Researcher: The target is an LprI-family lysozyme inhibitor protein from the Enterobacter cloacae complex: MMSSPMFRQVRNIVLALLLLPPGTVSAASFTCAGVTAQDEKAICADRELSEKDVRMATTLDMLRKVVLMGGRGALQDEQAAWLQKRQACGDNTVCLSHLYDDRIDELNDQYQHIVASFNR

The starting binder is a nanobody: QVQLVESGGGLVQAGGSLRLSCAASRRITSSFIIAWFRQAPGKEREFVAKIKALDGSTTYGDSVKGRFTISRDNAEYLVYLQMDSLKPEDTAVYYCAAKYAVFPGPITEENGYWGQGTQVTVSS

This is the structural model for those sequences.
């Protein structure tokens, strides 16, 4: 059994796949390799926060595509202000989680308000 | 969806002061522009004051400049209108309104959330 070259190759391939560290696949909207900021380190280390970051970024991208002329600049300014608040949380995961939940909810509400204006 | 509720209106003598409050059903984040309007009977609705939540910048109508101050609380659920040196011509229903800054132009019935109003009556 263990003398088969094909069996050893299959075993080694499976072992190599199992050696991939969990969390090296970033779910964040930014690259986790080489991050130095405390909030970014905390987001990359916490799967729930990373998933919230992706959800926030995805919702923002969709909202950006539906806002009217002049609205994209306002949305960019709002996101920059929000990122400063995120930085101020540092590595506090409770602060970060609350901040992401509020932002996701706000972005969804803006989207719904825009959709409602199309039906008027 | 944002609900706005005004309070603090009432009867006051000329020269007096009142502070109006606008309570929001959710936190007024940096995405909002918040304003006060007023409407006297038989008159068109008049802009009073606005505050941009993003940077705190304020704008006032000419008839209230120097007498009224718009501000917001640190918890971001309340917007205030401090009204000093009140005159009988300040008598009106005062409305709180808010819109997302992504909507261009002034706050309207279509793009904004509006409160039901609070009566301010200034007697001679």
């Amino acid at each position: 059994m263990m003398s088969s070259p094909m069996f050893r190759q299959v075993r080694n391939i499976v072992l190599a796949l199992l050696l991939l560290p969990p969390g090296t696949v970033s779910a964040a909207s930014f690259t986790c390799a080489g991050v130095t900021a405390q909030d970014e380190k905390a987001i990359c280390a916490d799967r729930e926060l990373s998933e919230k970051d992706v959800r926030m970024a995805t919702t923002l991208d969709m909202l950006r595509k539906v806002v009217l002329m002049g609205g994209r600049g306002a949305l960019q300014d709002e996101q920059a202000a929000w990122l400063q608040k995120r930085q101020a949380c540092g590595d506090n995961t409770v602060c970060l989680s609350h901040l992401y939940d509020d932002r996701i909810d706000e972005l969804n509400d803006q989207y719904q308000h825009i959709v409602a204006s199309f039906n008027r | 969806q944002v609900q706005l509720v005004e309070s603090g209106g009432g009867l006051v003598q000329a020269g007096g002061s009142l502070r109006l409050s606008c309570a929001a059903s959710r936190r007024i984040t940096s995405s909002f522009i918040i304003a006060w309007f007023r409407q006297a009977p038989g008159k068109e609705r008049e802009f009073v004051a606005k505050i941009k939540a993003l940077d705190g910048s304020t704008t006032y109508g000419d008839s209230v400049k120097g007498r009224f101050t718009i501000s917001r609380d640190n918890a971001e659920y309340l917007v205030y209108l401090q009204m000093d040196s009140l005159k009988p011509e300040d008598t009106a229903v005062y409305y709180c309104a808010a819109k997302y800054a992504v909507f261009p132009g002034p706050i309207t019935e279509e793009n904004g959330y509006w409160g039901q109003g609070t009566q301010v009556t200034v007697s001679s």

How does it sit?

Modeller: All structures and outcomes here are computed, and none has been confirmed by experiment. With each chain numbered sequentially, the binder covers a mostly helical surface. In CDR1, Arg27 forms a salt bridge with target Asp102, while Thr29 and Ser31 hydrogen-bond to target Glu106. In CDR3, Tyr100, Val102 and Phe103 lie against target Leu75 and the stretch from Asp109 to Ile114. Each variant is built on and compared with the baseline, the best design so far.

Researcher: Binder Arg27 has that salt bridge, and binder Tyr113 in CDR3 rests on the target's own residue 113, a histidine. What does Arg27Lys+Tyr113His do?

Modeller: Predicted binding is about the same, so the baseline stays. The new histidine still meets target His113, but the lysine hardly reaches Asp102, and binder Gln1 loses a backbone hydrogen bond to Asp109. Those polar links may contribute little.

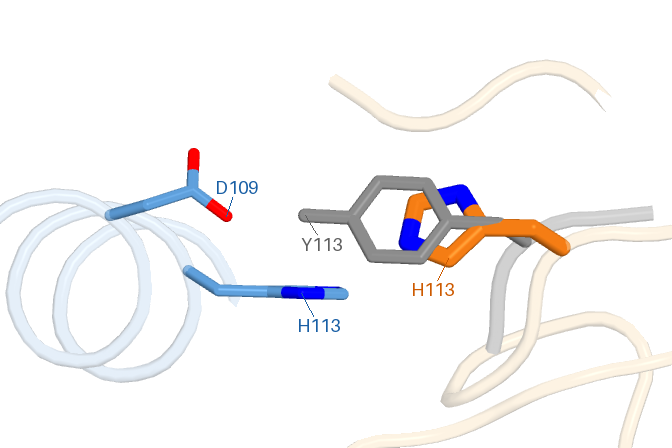
Tyr113His near target Asp109 and His113, with the old side chain gray, the new one orange and target residues blue. Here and below, any dashes link polar atoms that lie close in one sampled model; the discussion ignores those that don't recur across predictions.

Researcher: Binder Tyr100 hydrogen-bonds to target Asp109 and packs against Asp109 and Gln110. What about Tyr100Ile?

Modeller: It is predicted to impair binding severely, and no reliable pose emerges. Isoleucine has neither the ring nor the hydroxyl, so it probably cannot cover this polar patch or bond to the aspartate.

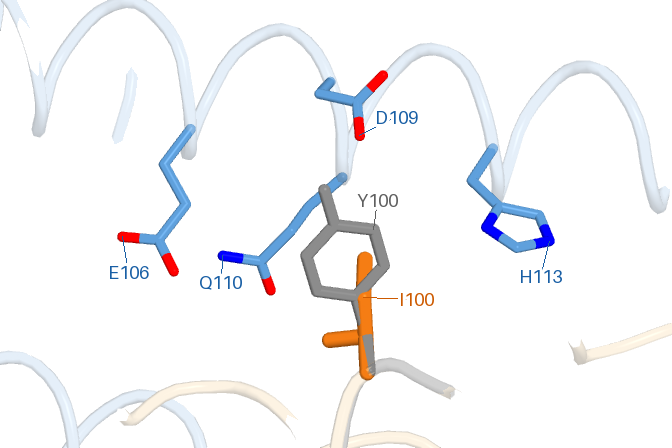
Tyr100Ile laid onto the earlier design's pose, beside target Glu106, Asp109, Gln110 and His113.

Researcher: Asn111 in CDR3 only grazes target His113 and Arg120. And Asn111Val?

Modeller: Predicted binding is essentially unchanged, and the mutation is not kept. Valine just brushes His113, so a similarly sized side chain at this edge seems to make little difference.

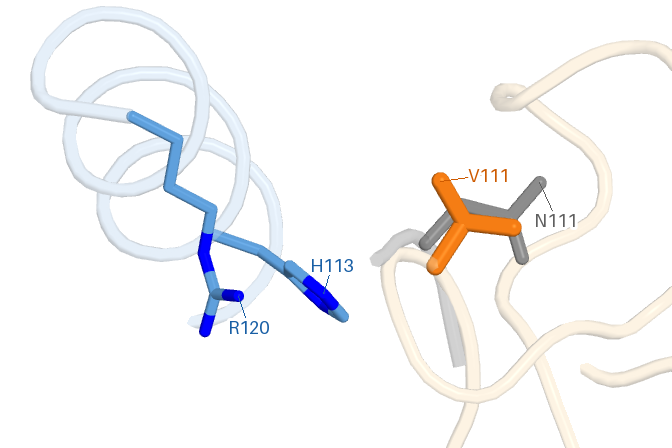
Asn111Val with target His113 and Arg120.

Researcher: Binder Ser31 hydrogen-bonds to target Glu78, Arg103 and Glu106. How does Ser31Arg fare?

Modeller: The mutation is predicted to impair binding, and the pose becomes uncertain. Arginine could in principle pair with the glutamates, but it is probably too long for a spot that suits a small hydroxyl, and it would bring positive charge near Arg103.

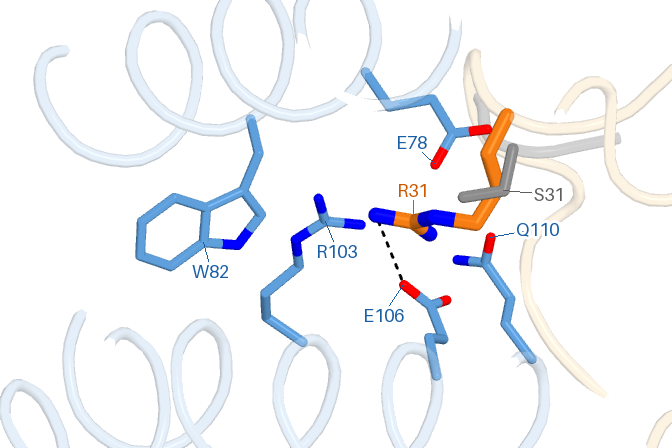
Ser31Arg among target Glu78, Trp82, Arg103 and Glu106.

Researcher: Back at Tyr100, which lies on target Asp109 and Gln110, what happens with Tyr100Leu?

Modeller: Binding is predicted to be greatly impaired, with no dependable placement of the binder. Leucine branches differently from isoleucine yet fares similarly, which suggests that hydrophobic bulk alone cannot replace the tyrosine.

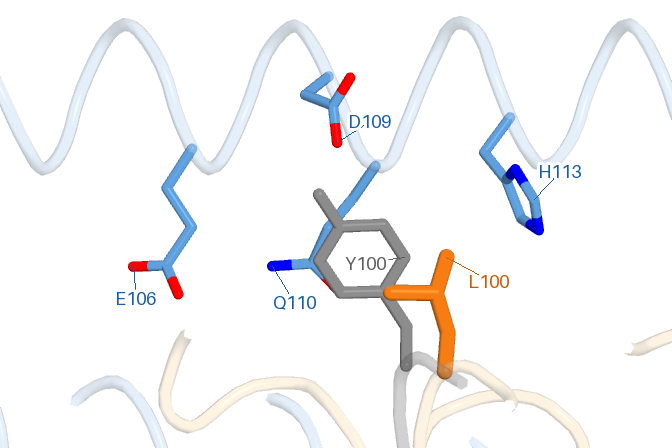
Tyr100Leu beside target Glu106, Asp109, Gln110 and His113.

Researcher: Phe103 in CDR3 packs against target His113 and Ile114. What does Phe103Leu do?

Modeller: It is predicted to improve binding, and this variant becomes the baseline. Leucine touches the same residues, so the contacts alone don't explain the gain. A smaller, more flexible nonpolar group may settle against the helix more easily than a ring.

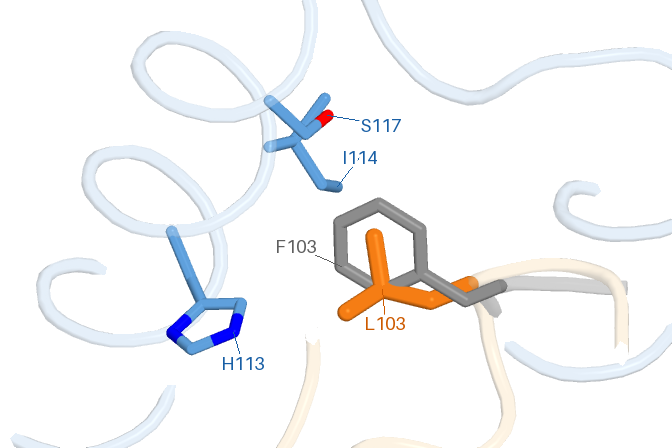
Phe103Leu with target His113, Ile114 and Ser117.

Researcher: With binder Leu103 now against His113 and Ile114, what about Leu103Ile?

Modeller: No real change in binding is predicted, so leucine stays. Isoleucine keeps Ile114 but leaves His113, while binder Val102 picks up target Val67. Hydrogen bonds from binder Ser31 to Arg103 and binder Tyr113 to Asp109 disappear. The gains and losses may roughly cancel.

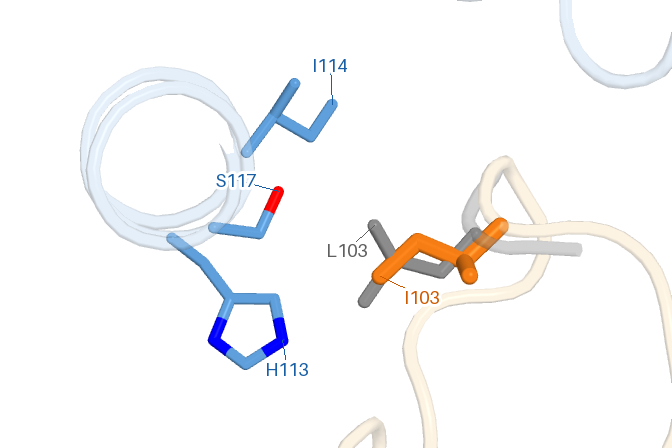
Leu103Ile with target His113, Ile114 and Ser117.

Researcher: Phe32 in CDR1 skims target Glu106, and Ala101 in CDR3 skims Ala74 and Glu78. How about Phe32Lys+Ala101Lys?

Modeller: Together they are predicted to impair binding. Lys101 packs against Ala74 and Lys32 remains marginal, but neither forms a salt bridge despite the nearby acids. Binder Ser31 also loses its hydrogen bonds to Glu78 and Arg103. That disturbance may be the cost, though it can't be assigned to either lysine.

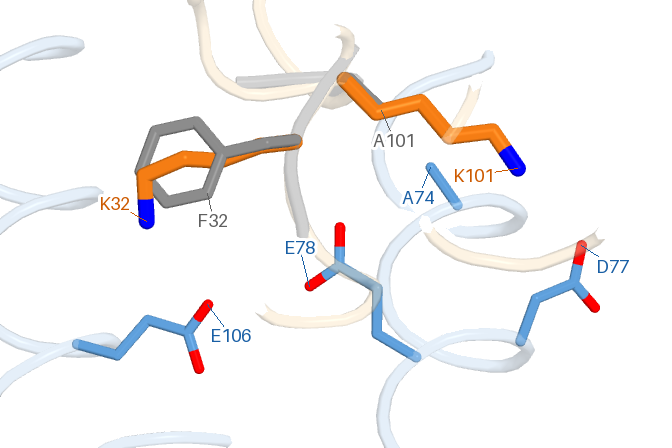
Phe32Lys+Ala101Lys near target Ala74, Asp77, Glu78 and Glu106.

Researcher: In the baseline, Val102 in CDR3 packs against target Leu75. What does Val102Ile do?

Modeller: This one is predicted to improve binding and joins Leu103 in the baseline. Isoleucine keeps Leu75 and also reaches Leu63, Ala74, Gln110 and Ile114. Its extra carbon probably fills a largely hydrophobic pocket between the helices more completely.

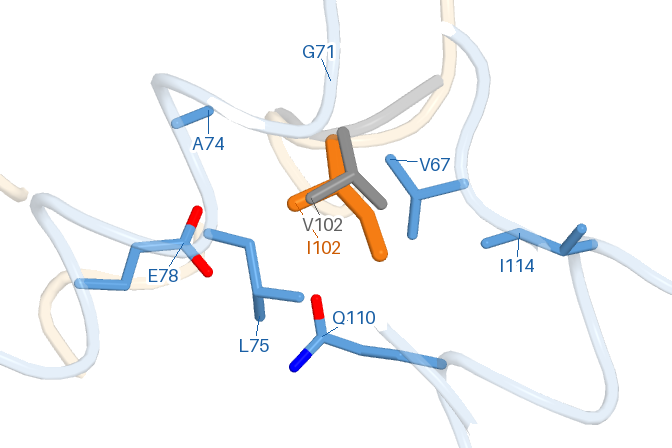
Val102Ile among target Val67, Ala74, Leu75, Gln110 and Ile114.

Researcher: Arg26 in CDR1 now has a salt bridge to target Glu106, and binder Leu103 lies on His113 and Ile114. What of Arg26Pro+Leu103Asn?

Modeller: The prediction is that the pair impairs binding. Proline makes no lasting contact, and asparagine only grazes leucine's former partners. Elsewhere, binder Leu54 and Pro104 gain packing, while Ser31 loses its bond to Arg103 and Tyr100 leaves Glu106. Losing either the charge pair or the nonpolar cover could be responsible.

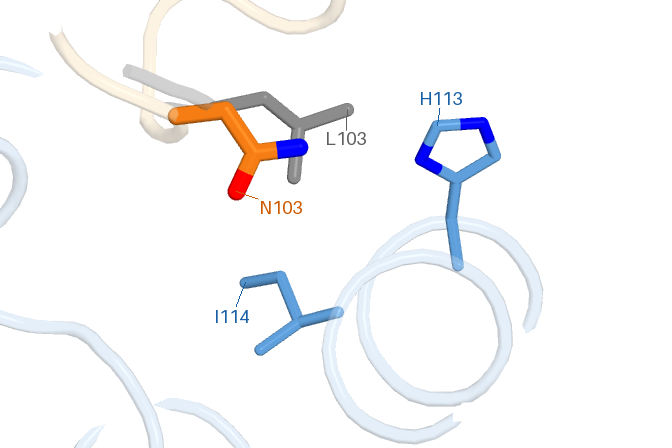
Leu103Asn with target His113 and Ile114.

Researcher: Binder Tyr100 now spans target Glu106, Asp109, Gln110 and His113, still bonded to Asp109. What about Tyr100Gln?

Modeller: It is predicted to impair binding sharply, leaving no trustworthy pose. Glutamine can donate hydrogen bonds but lacks a broad, rigid face. Together with isoleucine and leucine, it suggests that the site needs tyrosine's shape, perhaps along with its hydroxyl.

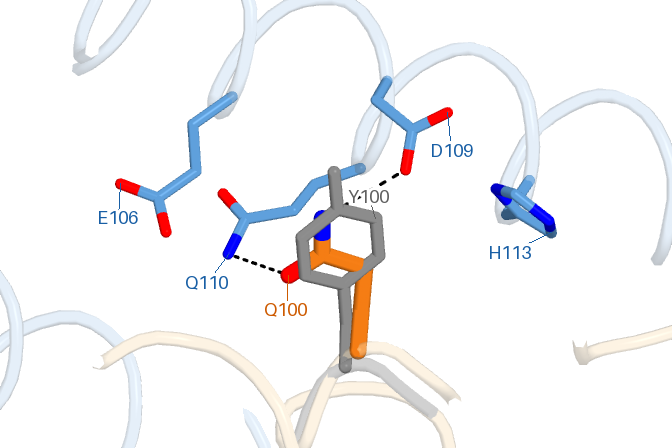
Tyr100Gln beside target Glu106, Asp109, Gln110 and His113.

Researcher: Binder Ile102 sits in the pocket around target Leu63, Leu75 and Ile114. And Ile102His?

Modeller: Histidine is predicted to impair binding badly, and the binder has no settled placement. A flat, polar ring probably fits poorly where valine and isoleucine sit, and burying its nitrogens without partners would be costly.

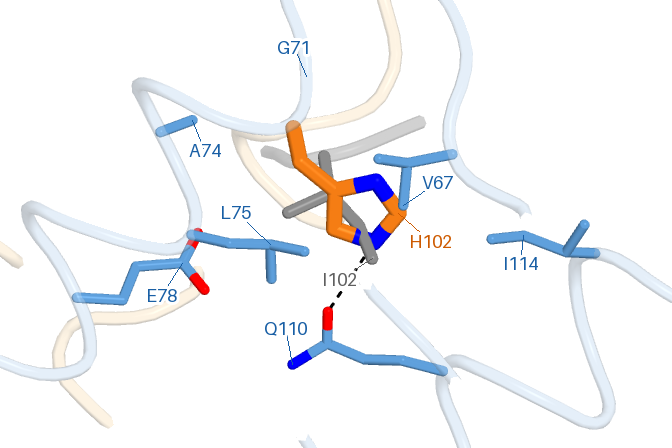
Ile102His among target Val67, Ala74, Leu75, Gln110 and Ile114.

Researcher: Binder Arg27 pairs with target Asp102 but lies near the like-charged Lys85, and Tyr100 covers the Asp109 patch. What does Arg27Asn+Tyr100Leu do?

Modeller: Predicted binding is heavily impaired, with no convincing pose. Tyr100Leu alone had a similar effect on an earlier baseline, so it is the likely cause, and little can be said about Asn27.

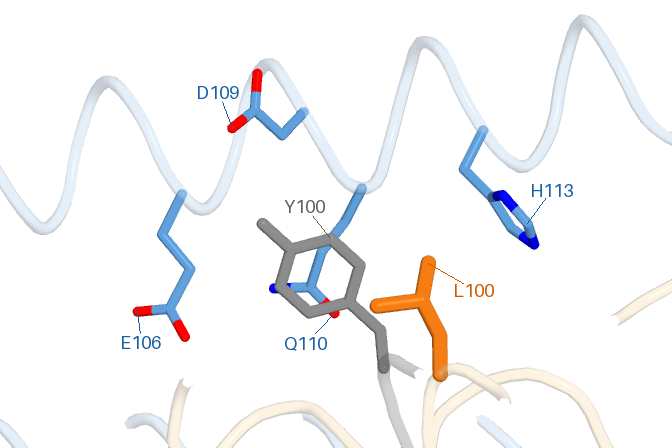
Tyr100Leu, from the paired variant, near target Glu106, Asp109, Gln110 and His113.

Researcher: Tyr100Asn+Leu103Gln changes both the binder's ring at Asp109 and its leucine at His113 and Ile114. How does it fare?

Modeller: The combination is predicted to impair binding drastically, and its pose is unreliable. Small or flexible amides probably cannot reproduce the packing along this helix. Losing tyrosine could be enough, so glutamine's share is unknown.

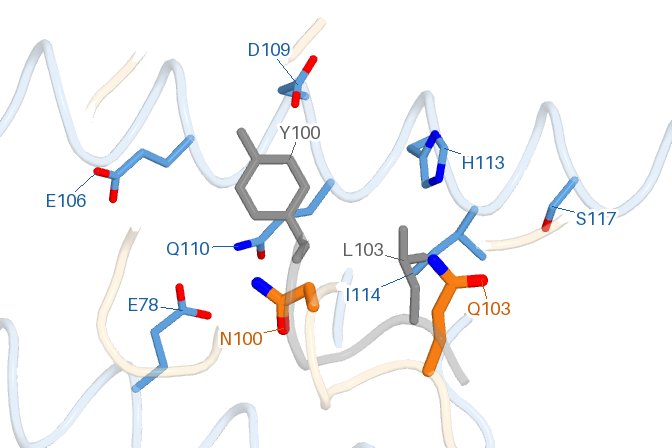
Tyr100Asn+Leu103Gln with target Glu106, Asp109, Gln110, His113 and Ile114.

Researcher: Ser30 in CDR1 makes only glancing contact with target Glu78 and Ala81. What about Ser30Gln?

Modeller: It is predicted to impair binding, even though glutamine packs against target Lys85 and hydrogen-bonds to it. The contacts don't account for this. Possibly the longer side chain crowds the loop, and an exposed hydrogen bond repays little.

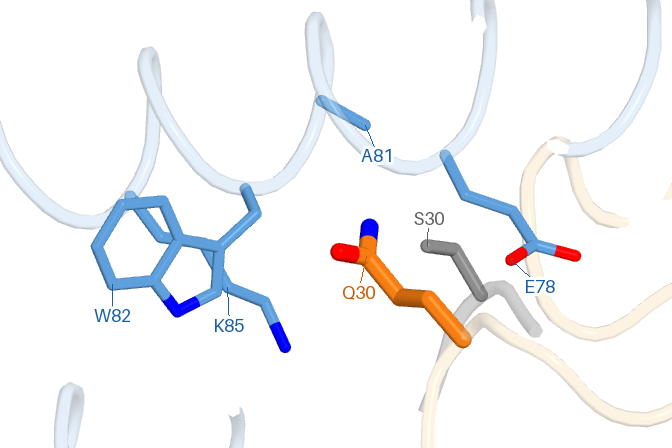
Ser30Gln near target Glu78, Ala81, Trp82 and Lys85.

Researcher: That same Ser30 is close to binder Phe32, which skims target Glu106. What does Ser30Ala+Phe32Tyr do?

Modeller: The pair is predicted to improve binding, and both mutations enter the baseline. The new residues touch the same partners just as lightly, so the contacts offer no explanation. They might favor a better CDR1 shape, but neither can be credited separately.

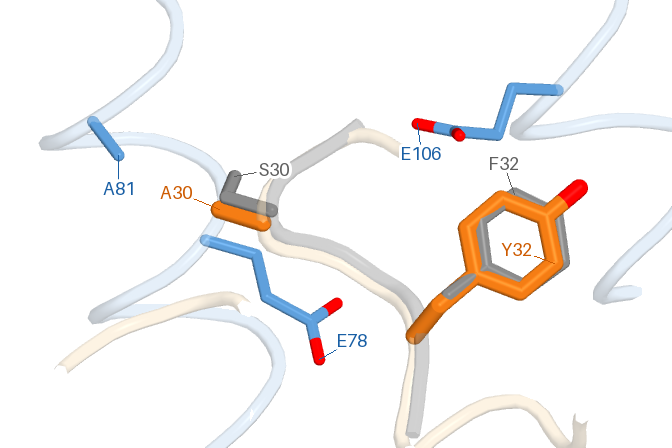
Ser30Ala+Phe32Tyr with target Glu78, Ala81 and Glu106.

Researcher: Binder Asn111 now just brushes target His113. And Asn111His?

Modeller: This change is predicted to impair binding, so asparagine stays. Histidine packs against target Ser117 and Arg120, but the added contact evidently doesn't help. Since valine was tolerated, the larger ring may sit awkwardly here.

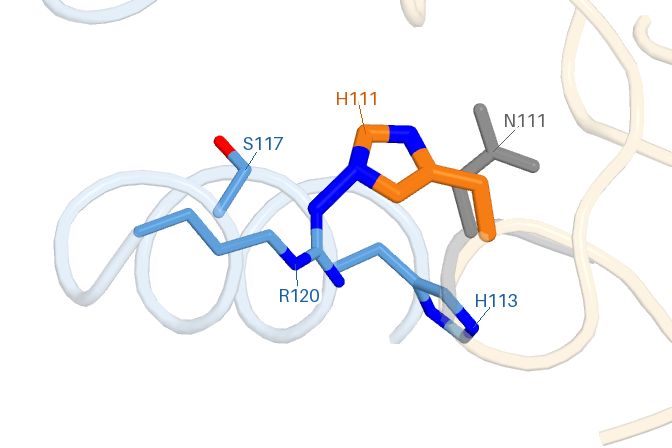
Asn111His with target His113, Ser117 and Arg120.

Researcher: Which design is best overall?

Modeller: The one carrying Ser30Ala+Phe32Tyr+Val102Ile+Phe103Leu. It is predicted to improve binding greatly over the start, and its interface is modelled with confidence: QVQLVESGGGLVQAGGSLRLSCAASRRITASYIIAWFRQAPGKEREFVAKIKALDGSTTYGDSVKGRFTISRDNAEYLVYLQMDSLKPEDTAVYYCAAKYAILPGPITEENGYWGQGTQVTVSS

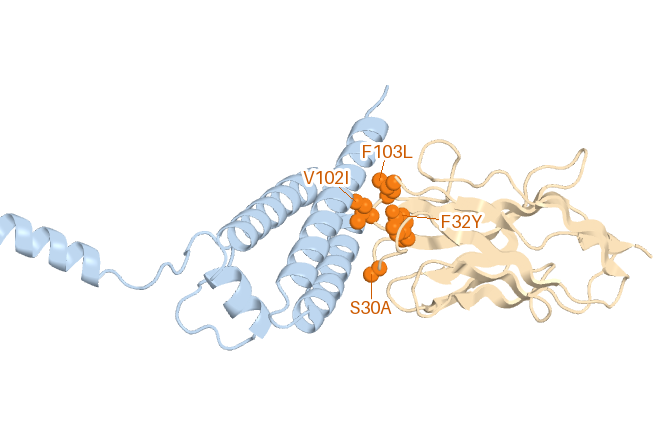
The final complex, with the target pale blue, the binder pale orange and the side chains that differ from the start as orange spheres.

Researcher: What does this target want from a binder?

Modeller: The predictions favor an interface centred on CDR3. Binder position 100 wants tyrosine, lying across the target helix and hydrogen-bonding to Asp109, although no other aromatic was tried. Position 102 wants a branched nonpolar side chain, with isoleucine ahead of valine, for the pocket lined by target Leu63, Leu75 and Ile114. Position 103 favors leucine or isoleucine over phenylalanine beside target Ile114.

In CDR1, they favor a small hydroxyl at 31, bonding to target Glu78, Arg103 and Glu106, flanked by alanine at 30 and tyrosine at 32 as a pair. Around this core, the best design has salt bridges from binder Arg26 to target Asp105 and from binder Glu76 to target Lys85.

The predictions argue against aliphatic or amide replacements for Tyr100, a polar ring at 102 and larger side chains at 30, 31 or 111. Amides at 103 and lysines at 32 and 101 also look unfavorable, though they appeared only in combinations. Filling the hydrophobic pocket is predicted to help binding, whereas the arginine and lysines introduced near the target's acids, and the extra contacts at the rim, bring no predicted gain.